Mutations in a nanobody against nitrate reductase

The target was nitrate reductase from Methylobacteriaceae, possibly a single domain of it.

Target sequence: MALFGRAPKPDAAARRRVEAWLRKAGGYGPDTAMSVSEIVCTDPACPGTETVVLLFPPGEKTRAVKIAGALDALSEADVAAALGQD

Starting nanobody, numbered sequentially along the chain: EVQLVESGGGVVQPGGSLRLSCAASGFTISRYAMYWYRQAAGIERELIAAIDRRGSTAYVDSVKGRFTISRDNSENTMYLQMNSLRAEDTGLYYCARDDRESEYDDDPDFYLSWGQGTLVTVSS

A model of the two together, with the target as the first chain:
């Protein structure tokens, strides 16, 4: 999978915001890589979309954060609450 | 001791199917949220599917309609049925357990327990 220097897709801006909020709230430095995914529940009784972020701190075990909501709908408060920083 | 062992990977042509298994030991699979992740060369692992404690399933858009996550609680095993495979599905497939216990899951972020991965190669 290769990116050719094109302008970011709309999701890229939302991804960068959420990553920045996670770094601030969780104290993750720029060397911590992040992998952001949206998953959608297929069960009719199970509402909605969740954002799941893997965190790859250098020299540490991989961590994850689950945040209720679609990536482009999340707020800074949503991210802080997911980390228990209310 | 918590162990997760993936199997069922292999070489398949585009349009083909594979069924991956994740055999769990040291814990009861139905008490934890479980995931499938994949990793292509040179990138970080990406989430592809999840199954929660109640059995509700969730998928990323790129696999929705093609992949099905399931589990068999009597065999303590999770599965990933992969249909209509494409070249971009090539990678190492990992199962993972959300390490938060159902009764005490108030950690702000959480660790995952990982298997060793099973290789899926989709090539013509």
């Amino acid at each position: 999978m290769a990116l050719f220097g094109r302008a970011p897709k709309p999701d890229a801006a939302a991804r960068r915001r959420v990553e920045a909020w996670l770094r601030k709230a969780g104290g993750y430095g720029p060397d911590t890589a992040m992998s952001v995914s949206e998953i959608v529940c297929t069960d009719p009784a199970c509402p909605g979309t969740e954002t799941v972020v893997l965190l790859f701190p250098p020299g540490e075990k991989t961590r994850a954060v689950k945040i209720a909501g679609a990536l482009d709908a999340l707020s800074e408060a949503d991210v802080a609450a997911a980390l228990g920083q209310d | 001791e918590v162990q997760l062992v993936e199997s069922g990977g292999g070489v398949v042509q585009p349009g083909g199917s594979l069924r991956l298994s994740c055999a769990a030991s040291g814990f009861t699979i139905s008490r934890y949220a479980m995931y499938w992740y994949r990793q292509a060369a040179g990138i970080e692992r990406e989430l592809i599917a999840a199954i929660d404690r109640r059995g509700s399933t969730a998928y990323v858009d790129s696999v929705k309609g093609r992949f099905t996550i399931s589990r068999d609680n009597s065999e303590n095993t999770m599965y990933l049925q992969m249909n209509s495979l494409r070249a971009e599905d090539t990678g190492l497939y990992y199962c993972a357990r959300d390490d938060r216990e159902s009764e005490y899951d108030d950690d702000p972020d959480f660790y995952l327990s990982w298997g060793q991965g099973t290789l899926v190669t989709v090539s013509s």

Every structure and binding effect described here was predicted by computation, and none was measured.

The first mutant had arginine in place of Tyr111, a binder CDR3 residue that rested against target Lys61 and Arg63. Its predicted affinity fell relative to the starting design, which remained the current lead. Arg111 reached the same residues but brought a positive charge close to Arg63, so repulsion may have contributed.

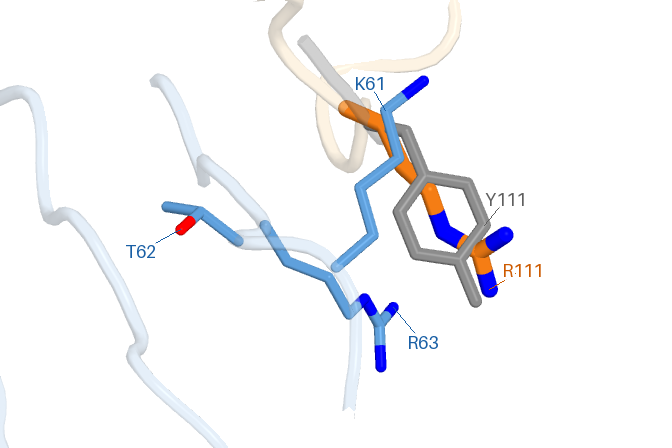
Arginine in place of Tyr111 near target Lys61, Thr62 and Arg63, with the old side chain gray, the new one orange and target residues blue. Dashes in these pictures mark polar contacts in a single prediction; the discussion ignores those that don't recur across predictions.

In CDR2, serine went in place of Ala58, which lay against target Ile39 and Cys41. The mutant gave a predicted gain in affinity and became the current lead. Ser58 touched the same residues without a new hydrogen bond to the target, so the contacts did not explain the gain.

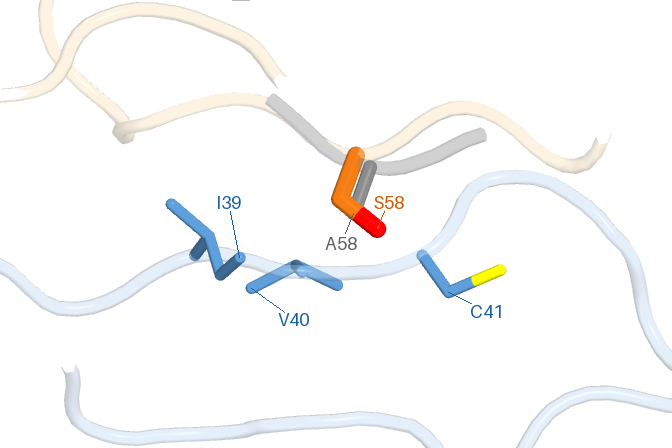
Serine in place of Ala58, beside target Ile39, Val40 and Cys41.

The next mutant combined leucine in place of Ser58, phenylalanine in place of Pro108, valine in place of Phe110 and asparagine in place of Leu112. Ser58 had touched target Ile39 and Cys41, Pro108 target Leu83, Phe110 target Ala64 and Lys66, and Leu112 target Ala64. The combination was predicted to be very unfavorable for binding and was dropped. It could not be placed reliably on the target, and no single mutation could be blamed.

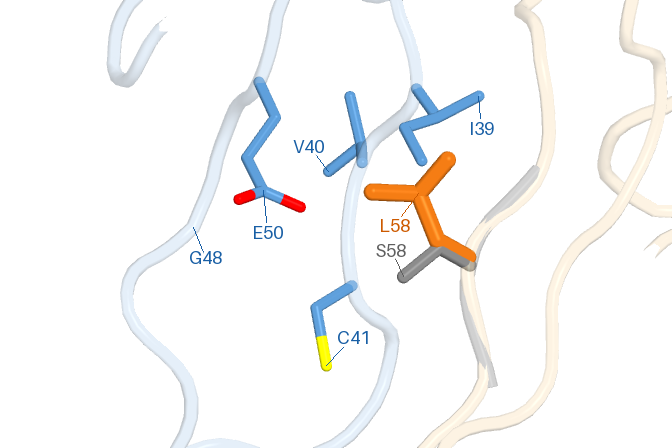
Leucine in place of Ser58, overlaid on the lead's pose, with target Ile39, Val40, Cys41, Gly48 and Glu50.

Another mutant carried aspartate in place of Tyr35, serine in place of Thr57, phenylalanine in place of Tyr59 and histidine in place of Leu112. Tyr35 had grazed target Lys66, Leu112 had touched target Ala64, and Thr57 and Tyr59 had paired their backbones with target Thr42 and Val40. Predicted binding trailed far behind that of the current lead. No dependable bound structure emerged, leaving the cause unresolved.

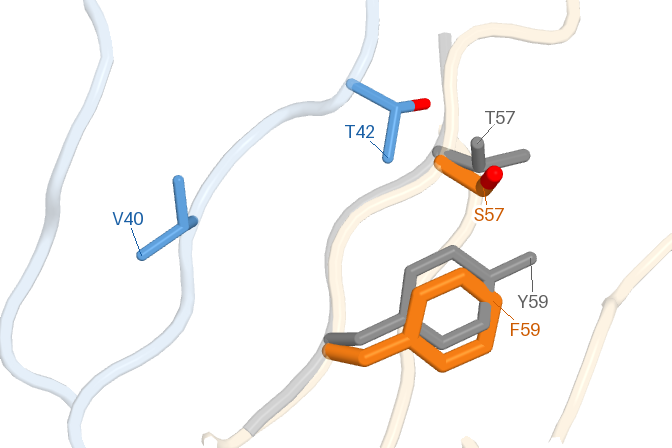
Serine in place of Thr57 and phenylalanine in place of Tyr59, overlaid on the lead's pose, with target Val40 and Thr42.

Next came phenylalanine in place of Tyr35, arginine in place of Tyr59, threonine in place of Pro108 and isoleucine in place of Asp109. Tyr35 had brushed target Lys66, Tyr59 had met target Val40 and Thr42, and Pro108 target Leu83. Asp109 had formed a salt bridge with target Arg63 and a hydrogen bond with target Tyr28. Binding was expected to stay level with the current lead, which was retained. Phe35 made no lasting contact, while Arg59 kept the tyrosine's contacts, including a backbone bond that needs no particular side chain. Thr108 hydrogen-bonded to the target backbone at Lys66 and Ala82, and Ile109 met target Leu83.

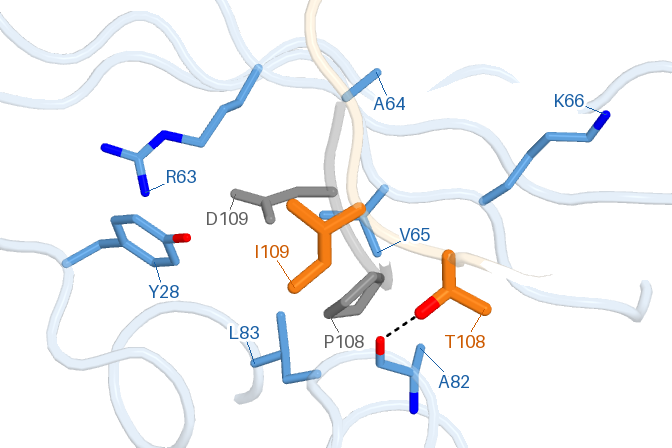
Threonine in place of Pro108 and isoleucine in place of Asp109, with target Tyr28, Arg63, Lys66, Ala82 and Leu83.

Arginine was then tried in place of Ser56, a CDR2 residue hydrogen-bonded to target Asp43. Predicted affinity stayed level with the current lead, and the mutation was not kept. Arg56 lay against target Asp43 and Cys46 without a salt bridge, perhaps offsetting the lost hydrogen bond with broader contact.

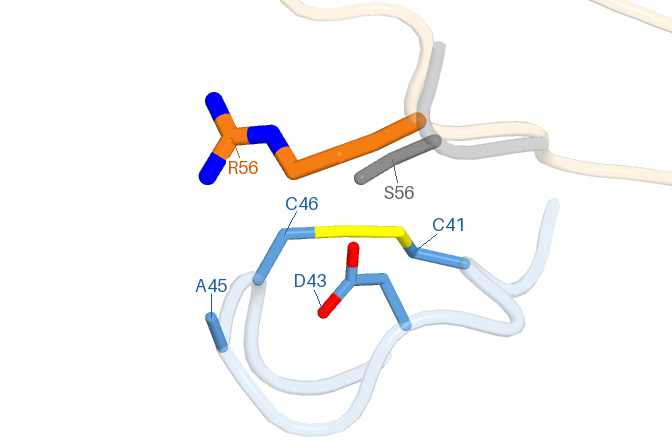
Arginine in place of Ser56, with target Cys41, Asp43, Ala45 and Cys46.

Arginine in place of Tyr111 returned, now in the Ser58 background, where the tyrosine still touched target Lys61 and Arg63. The prediction was parity with the current lead, and tyrosine stayed. Arg111 touched Lys61 and again sat near the like charge of Arg63, suggesting that any penalty was modest or depended on the background.

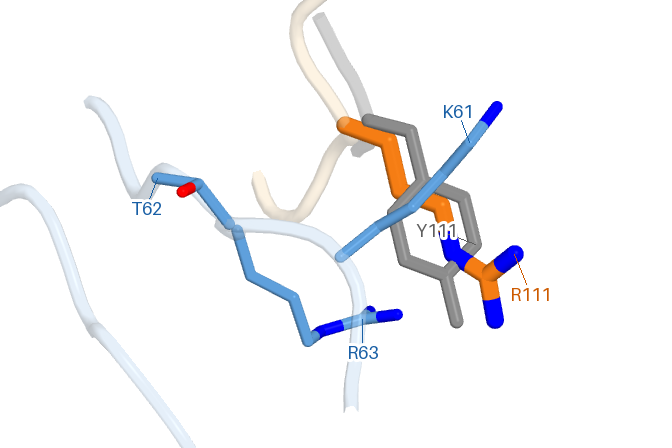
Arginine in place of Tyr111, beside target Lys61, Thr62 and Arg63.

The following mutant had glycine in place of Arg54, threonine in place of Asp106, glutamate in place of Asp109 and alanine in place of Leu112. Arg54 had skimmed target Ala45, Asp106 had no regular partner, Asp109 had engaged target Tyr28 and Arg63, and Leu112 target Ala64. The set was computed to be strongly unfavorable for binding and was discarded. Gly54 and Thr106 made no stable contact, while Glu109 kept the aspartate's interactions and added target Val65. Ala112 formed a backbone bond with target Thr62, and binder Arg45 reached target Phe56. Lost nonpolar contact at 112 or added flexibility from glycine might have outweighed these additions, but neither was isolated.

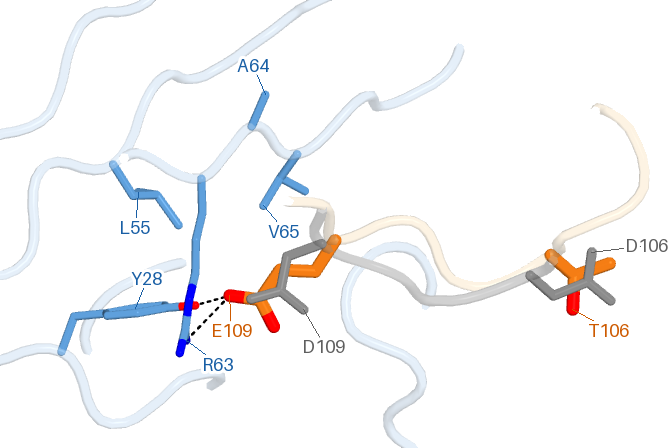
Glutamate in place of Asp109 and threonine in place of Asp106, with target Tyr28, Arg63 and Val65.

Leucine went in place of Pro108, which had leaned on Leu83 in a target helix. Modelled binding resembled that of the current lead, so proline remained. Leu108 touched target Ala82 and made a backbone hydrogen bond with target Lys66, apparently an even exchange.

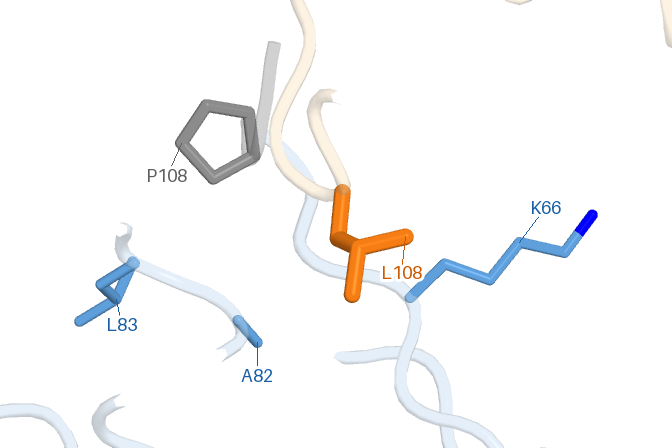
Leucine in place of Pro108, with target Lys66, Ala82 and Leu83.

A further mutant combined tyrosine in place of Arg54, methionine in place of Ser58, isoleucine in place of Tyr59 and valine in place of Phe110. The old CDR2 residues had lain along target Ile39 through Thr42 and lightly against Ala45, while Phe110 had covered target Ala64 and Lys66. Binding was expected to decrease sharply relative to the current lead, and the mutant's position on the target was uncertain. As in an earlier large loss, a bulky residue at 58 accompanied Val110, so their effects could not be separated.

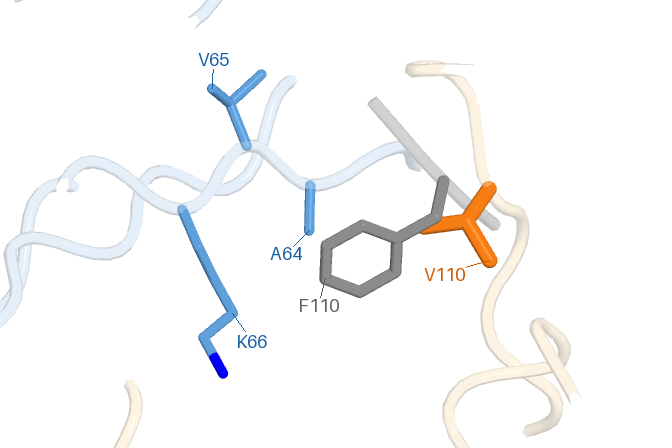
Valine in place of Phe110, overlaid on the lead's pose, with target Ala64, Val65 and Lys66.

Valine was tried in place of Arg54, which had only glancing contact with target Ala45. For this mutant, computed affinity stayed level, and the current lead was unchanged. Val54 had no persistent partner on the target, suggesting that the arginine had contributed little.

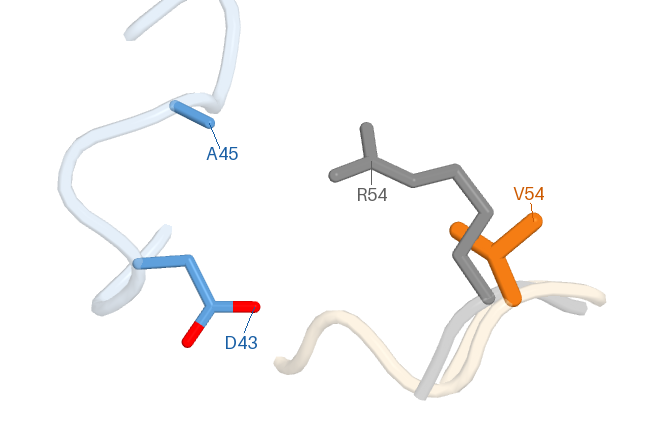
Valine in place of Arg54, with target Asp43 and Ala45.

The next mutation put leucine in place of Asp109, the CDR3 residue with a hydrogen bond to target Tyr28 and a salt bridge to target Arg63. It brought a predicted affinity gain, and the mutant became the current lead. Leu109 gave up those polar bonds and settled against target Arg63 and Leu83. A nonpolar side chain probably suited Leu83 and the hydrocarbon stem of Arg63, and cost less to remove from water. Isoleucine had also reached Leu83 with no net gain, though alongside other mutations.

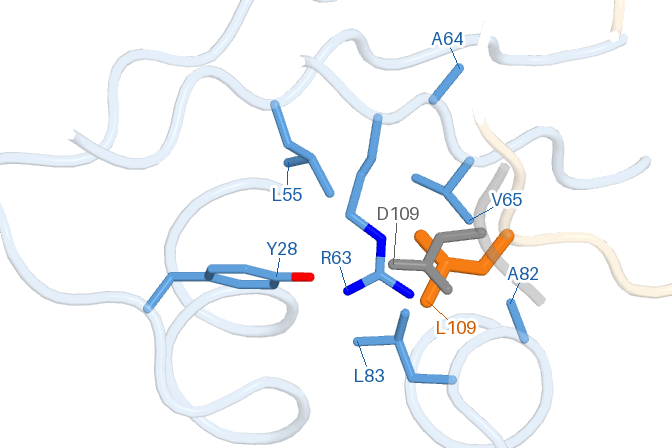
Leucine in place of Asp109, with target Tyr28, Leu55, Arg63, Val65 and Leu83.

Arginine in place of Ser56 was repeated in the Leu109 background, where the serine still hydrogen-bonded to target Asp43. It was predicted to be neutral for binding and was not adopted. As before, Arg56 traded that bond for contact spanning target Asp43 and Cys46.

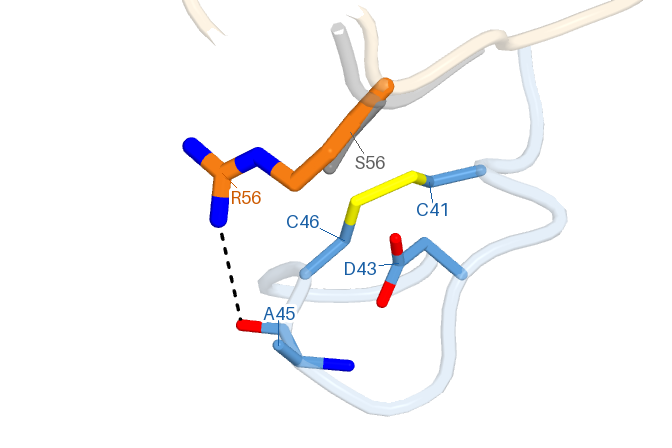
Arginine in place of Ser56, beside target Cys41, Asp43, Ala45 and Cys46.

Arginine in place of Ser56 then came together with leucine in place of Thr57, asparagine in place of Tyr104 and isoleucine in place of Asp105. Ser56 had bonded to target Asp43, and Thr57 to target Thr42 through both backbone and side chain, while the CDR3 pair had no regular target contact. Predicted binding surpassed that of the current lead, and all four mutations were carried forward. Arg56 touched target Asp43 and Cys46, Leu57 kept only the backbone bonds, and Asn104 and Ile105 found no stable partner. The contacts did not explain the gain. Since Arg56 alone was neutral, the other mutations presumably contributed, separately or in combination.

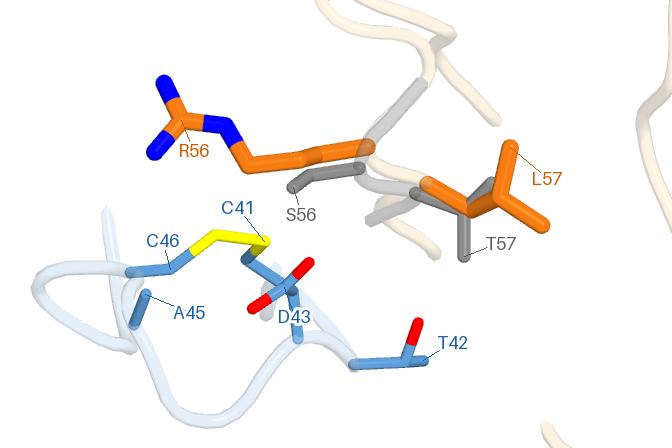
Leucine in place of Thr57 and arginine in place of Ser56, with target Cys41, Thr42, Asp43 and Cys46.

Threonine went in place of Ser58, which in the current lead rested on target Ile39. Binding was expected to decrease greatly, and serine was retained. Thr58 touched target Ile39, Val40 and Cys41, while binder Leu112 and Trp114 gained hydrogen bonds to target Thr62. The extra methyl group may have crowded a tight site and shifted the binder, so that added contacts did not mean a better fit.

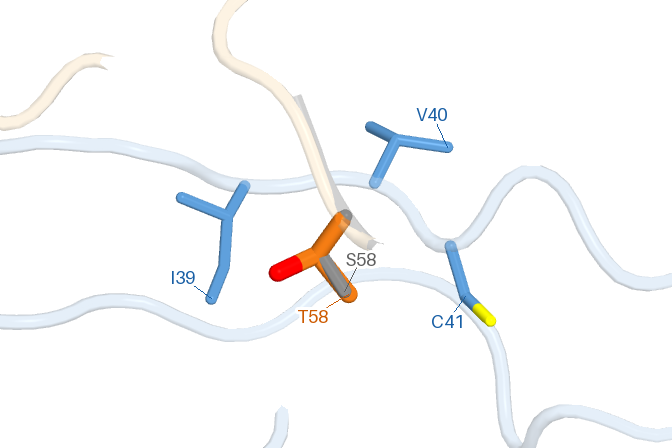
Threonine in place of Ser58, with target Ile39, Val40 and Cys41.

Another mutant had threonine in place of Leu57, glutamate in place of Asp99, proline in place of Glu103 and leucine in place of Asp106. Leu57 had bonded through its backbone to target Thr42, Asp99 had formed a salt bridge with target Lys61, and the others had no lasting contact. Predicted affinity fell relative to the current lead, which was kept. Thr57 regained its side-chain bond to Thr42, Glu99 preserved the salt bridge, and Pro103 and Leu106 remained unengaged. The contacts offered no explanation, although an altered CDR3 shape or the loss of Leu57 might have mattered.

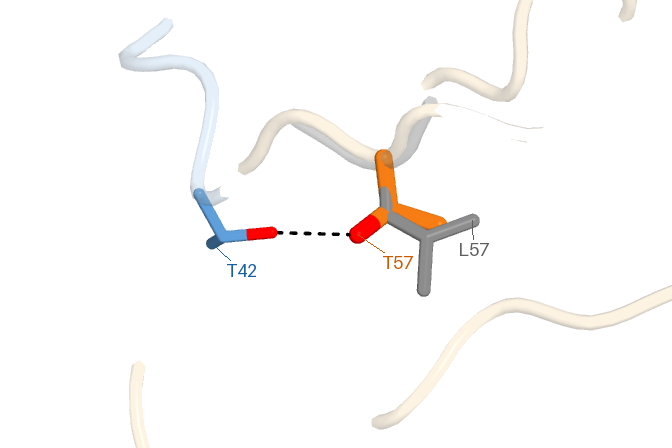
Threonine in place of Leu57, beside target Thr42.

Aspartate was put back in place of Leu109, which lay against target Arg63 and Leu83. The result was a predicted loss of affinity, so leucine stayed. Asp109 recovered the salt bridge with Arg63 but lost Leu83, supporting the inference that nonpolar contact was worth more here than charge pairing.

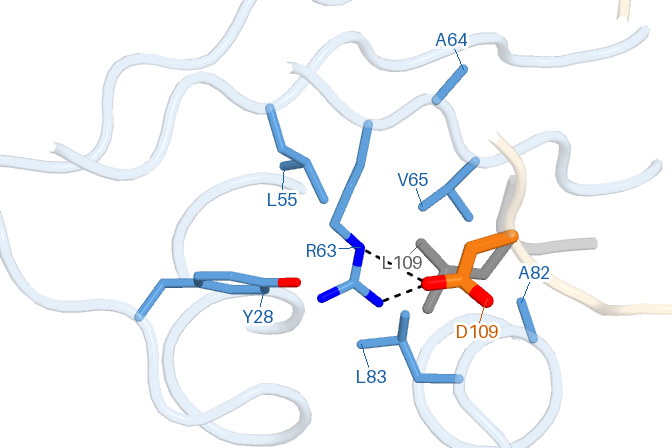
Aspartate in place of Leu109, with target Tyr28, Leu55, Arg63, Val65 and Leu83.

Next were glycine in place of Arg56, alanine in place of Pro108, leucine in place of Phe110 and threonine in place of Tyr111. Arg56 had touched target Asp43 and Cys46, Pro108 by now target Lys66 and Ala82, Phe110 target Ala64 and Lys66, and Tyr111 target Lys61 and Arg63. Together the mutations were predicted to be highly unfavorable for binding and were dropped. Ala108 and Leu110 preserved their positions' contacts, and binder Tyr35 gained a hydrogen bond to target Lys66. However, Gly56 only grazed target Asp43, and Thr111 scarcely reached target Thr62 and Arg63. The smaller side chains probably buried less surface, though their individual shares were unknown.

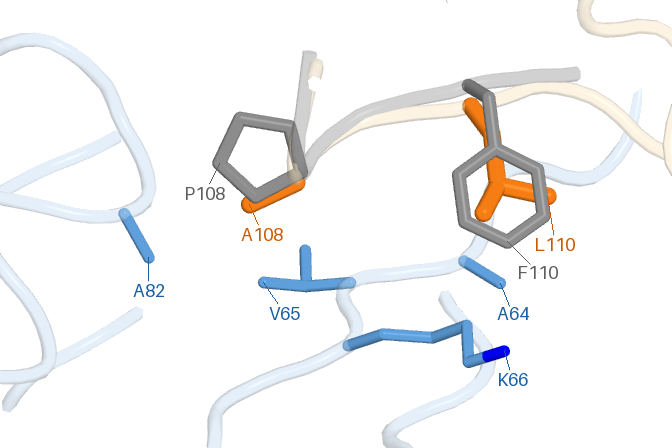
Leucine in place of Phe110 and alanine in place of Pro108, with target Ala64, Val65, Lys66 and Ala82.

Glutamate was tried alone in place of Asp99, the salt-bridge partner of target Lys61. Predicted binding resembled that of the current lead, and aspartate remained. Glu99 kept the bridge, suggesting that either acid served and that this mutation alone had not caused the earlier loss.

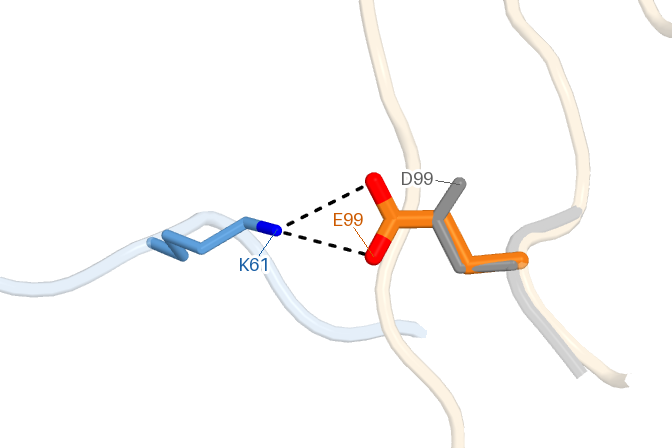
Glutamate in place of Asp99, beside target Lys61.

The best design overall carried Arg56, Leu57, Ser58, Asn104, Ile105 and Leu109. It was predicted to bind far better than the starting nanobody, with a confidently modelled interface.

Final sequence: EVQLVESGGGVVQPGGSLRLSCAASGFTISRYAMYWYRQAAGIERELIAAIDRRGRLSYVDSVKGRFTISRDNSENTMYLQMNSLRAEDTGLYYCARDDRESENIDDPLFYLSWGQGTLVTVSS

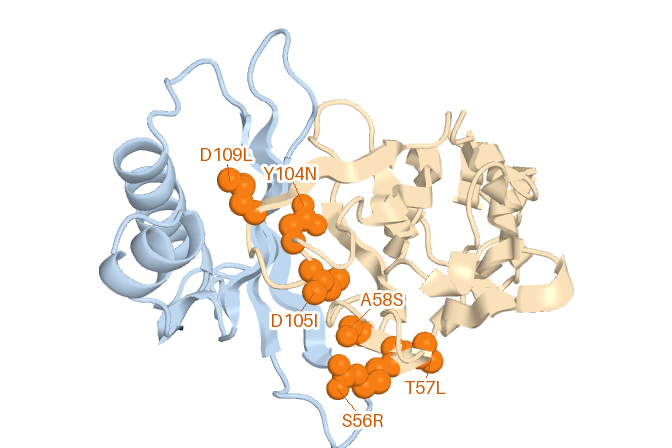
The whole final complex, with the target pale blue, the binder pale orange and the side chains that differ from the start as orange spheres.

The predictions favored a binder that paired its backbone with two stretches of the target. In CDR2, residues 57 and 59 bonded to target Thr42 and Val40, and in CDR3, residues 108 and 110 bonded to target Lys66 and Ala64. Binder framework residues Tyr37, Glu44, Arg45, Leu47 and Trp114 met the target's strands, including Ile39, Val52, Leu54 and Phe56, but were never varied.

The clearest predicted preferences were for a small residue at binder position 58, best serine, against target Ile39, and for leucine over aspartate at 109, against target Arg63 and Leu83. Either acid at 99 paired with target Lys61, and binder positions 54, 56 and 108 tolerated the single mutations tried. Leu57, Asn104 and Ile105 were supported only as a group with Arg56.

The predictions argued against branching or bulk at 58 and gave no support to a positive charge at 111, beside target Arg63. They favored keeping the binder's large Phe110, Tyr111 and Leu112 side chains over target Lys61 through Lys66. Every mutant that replaced Phe110 or Leu112 was expected to bind far worse, although each carried other mutations too.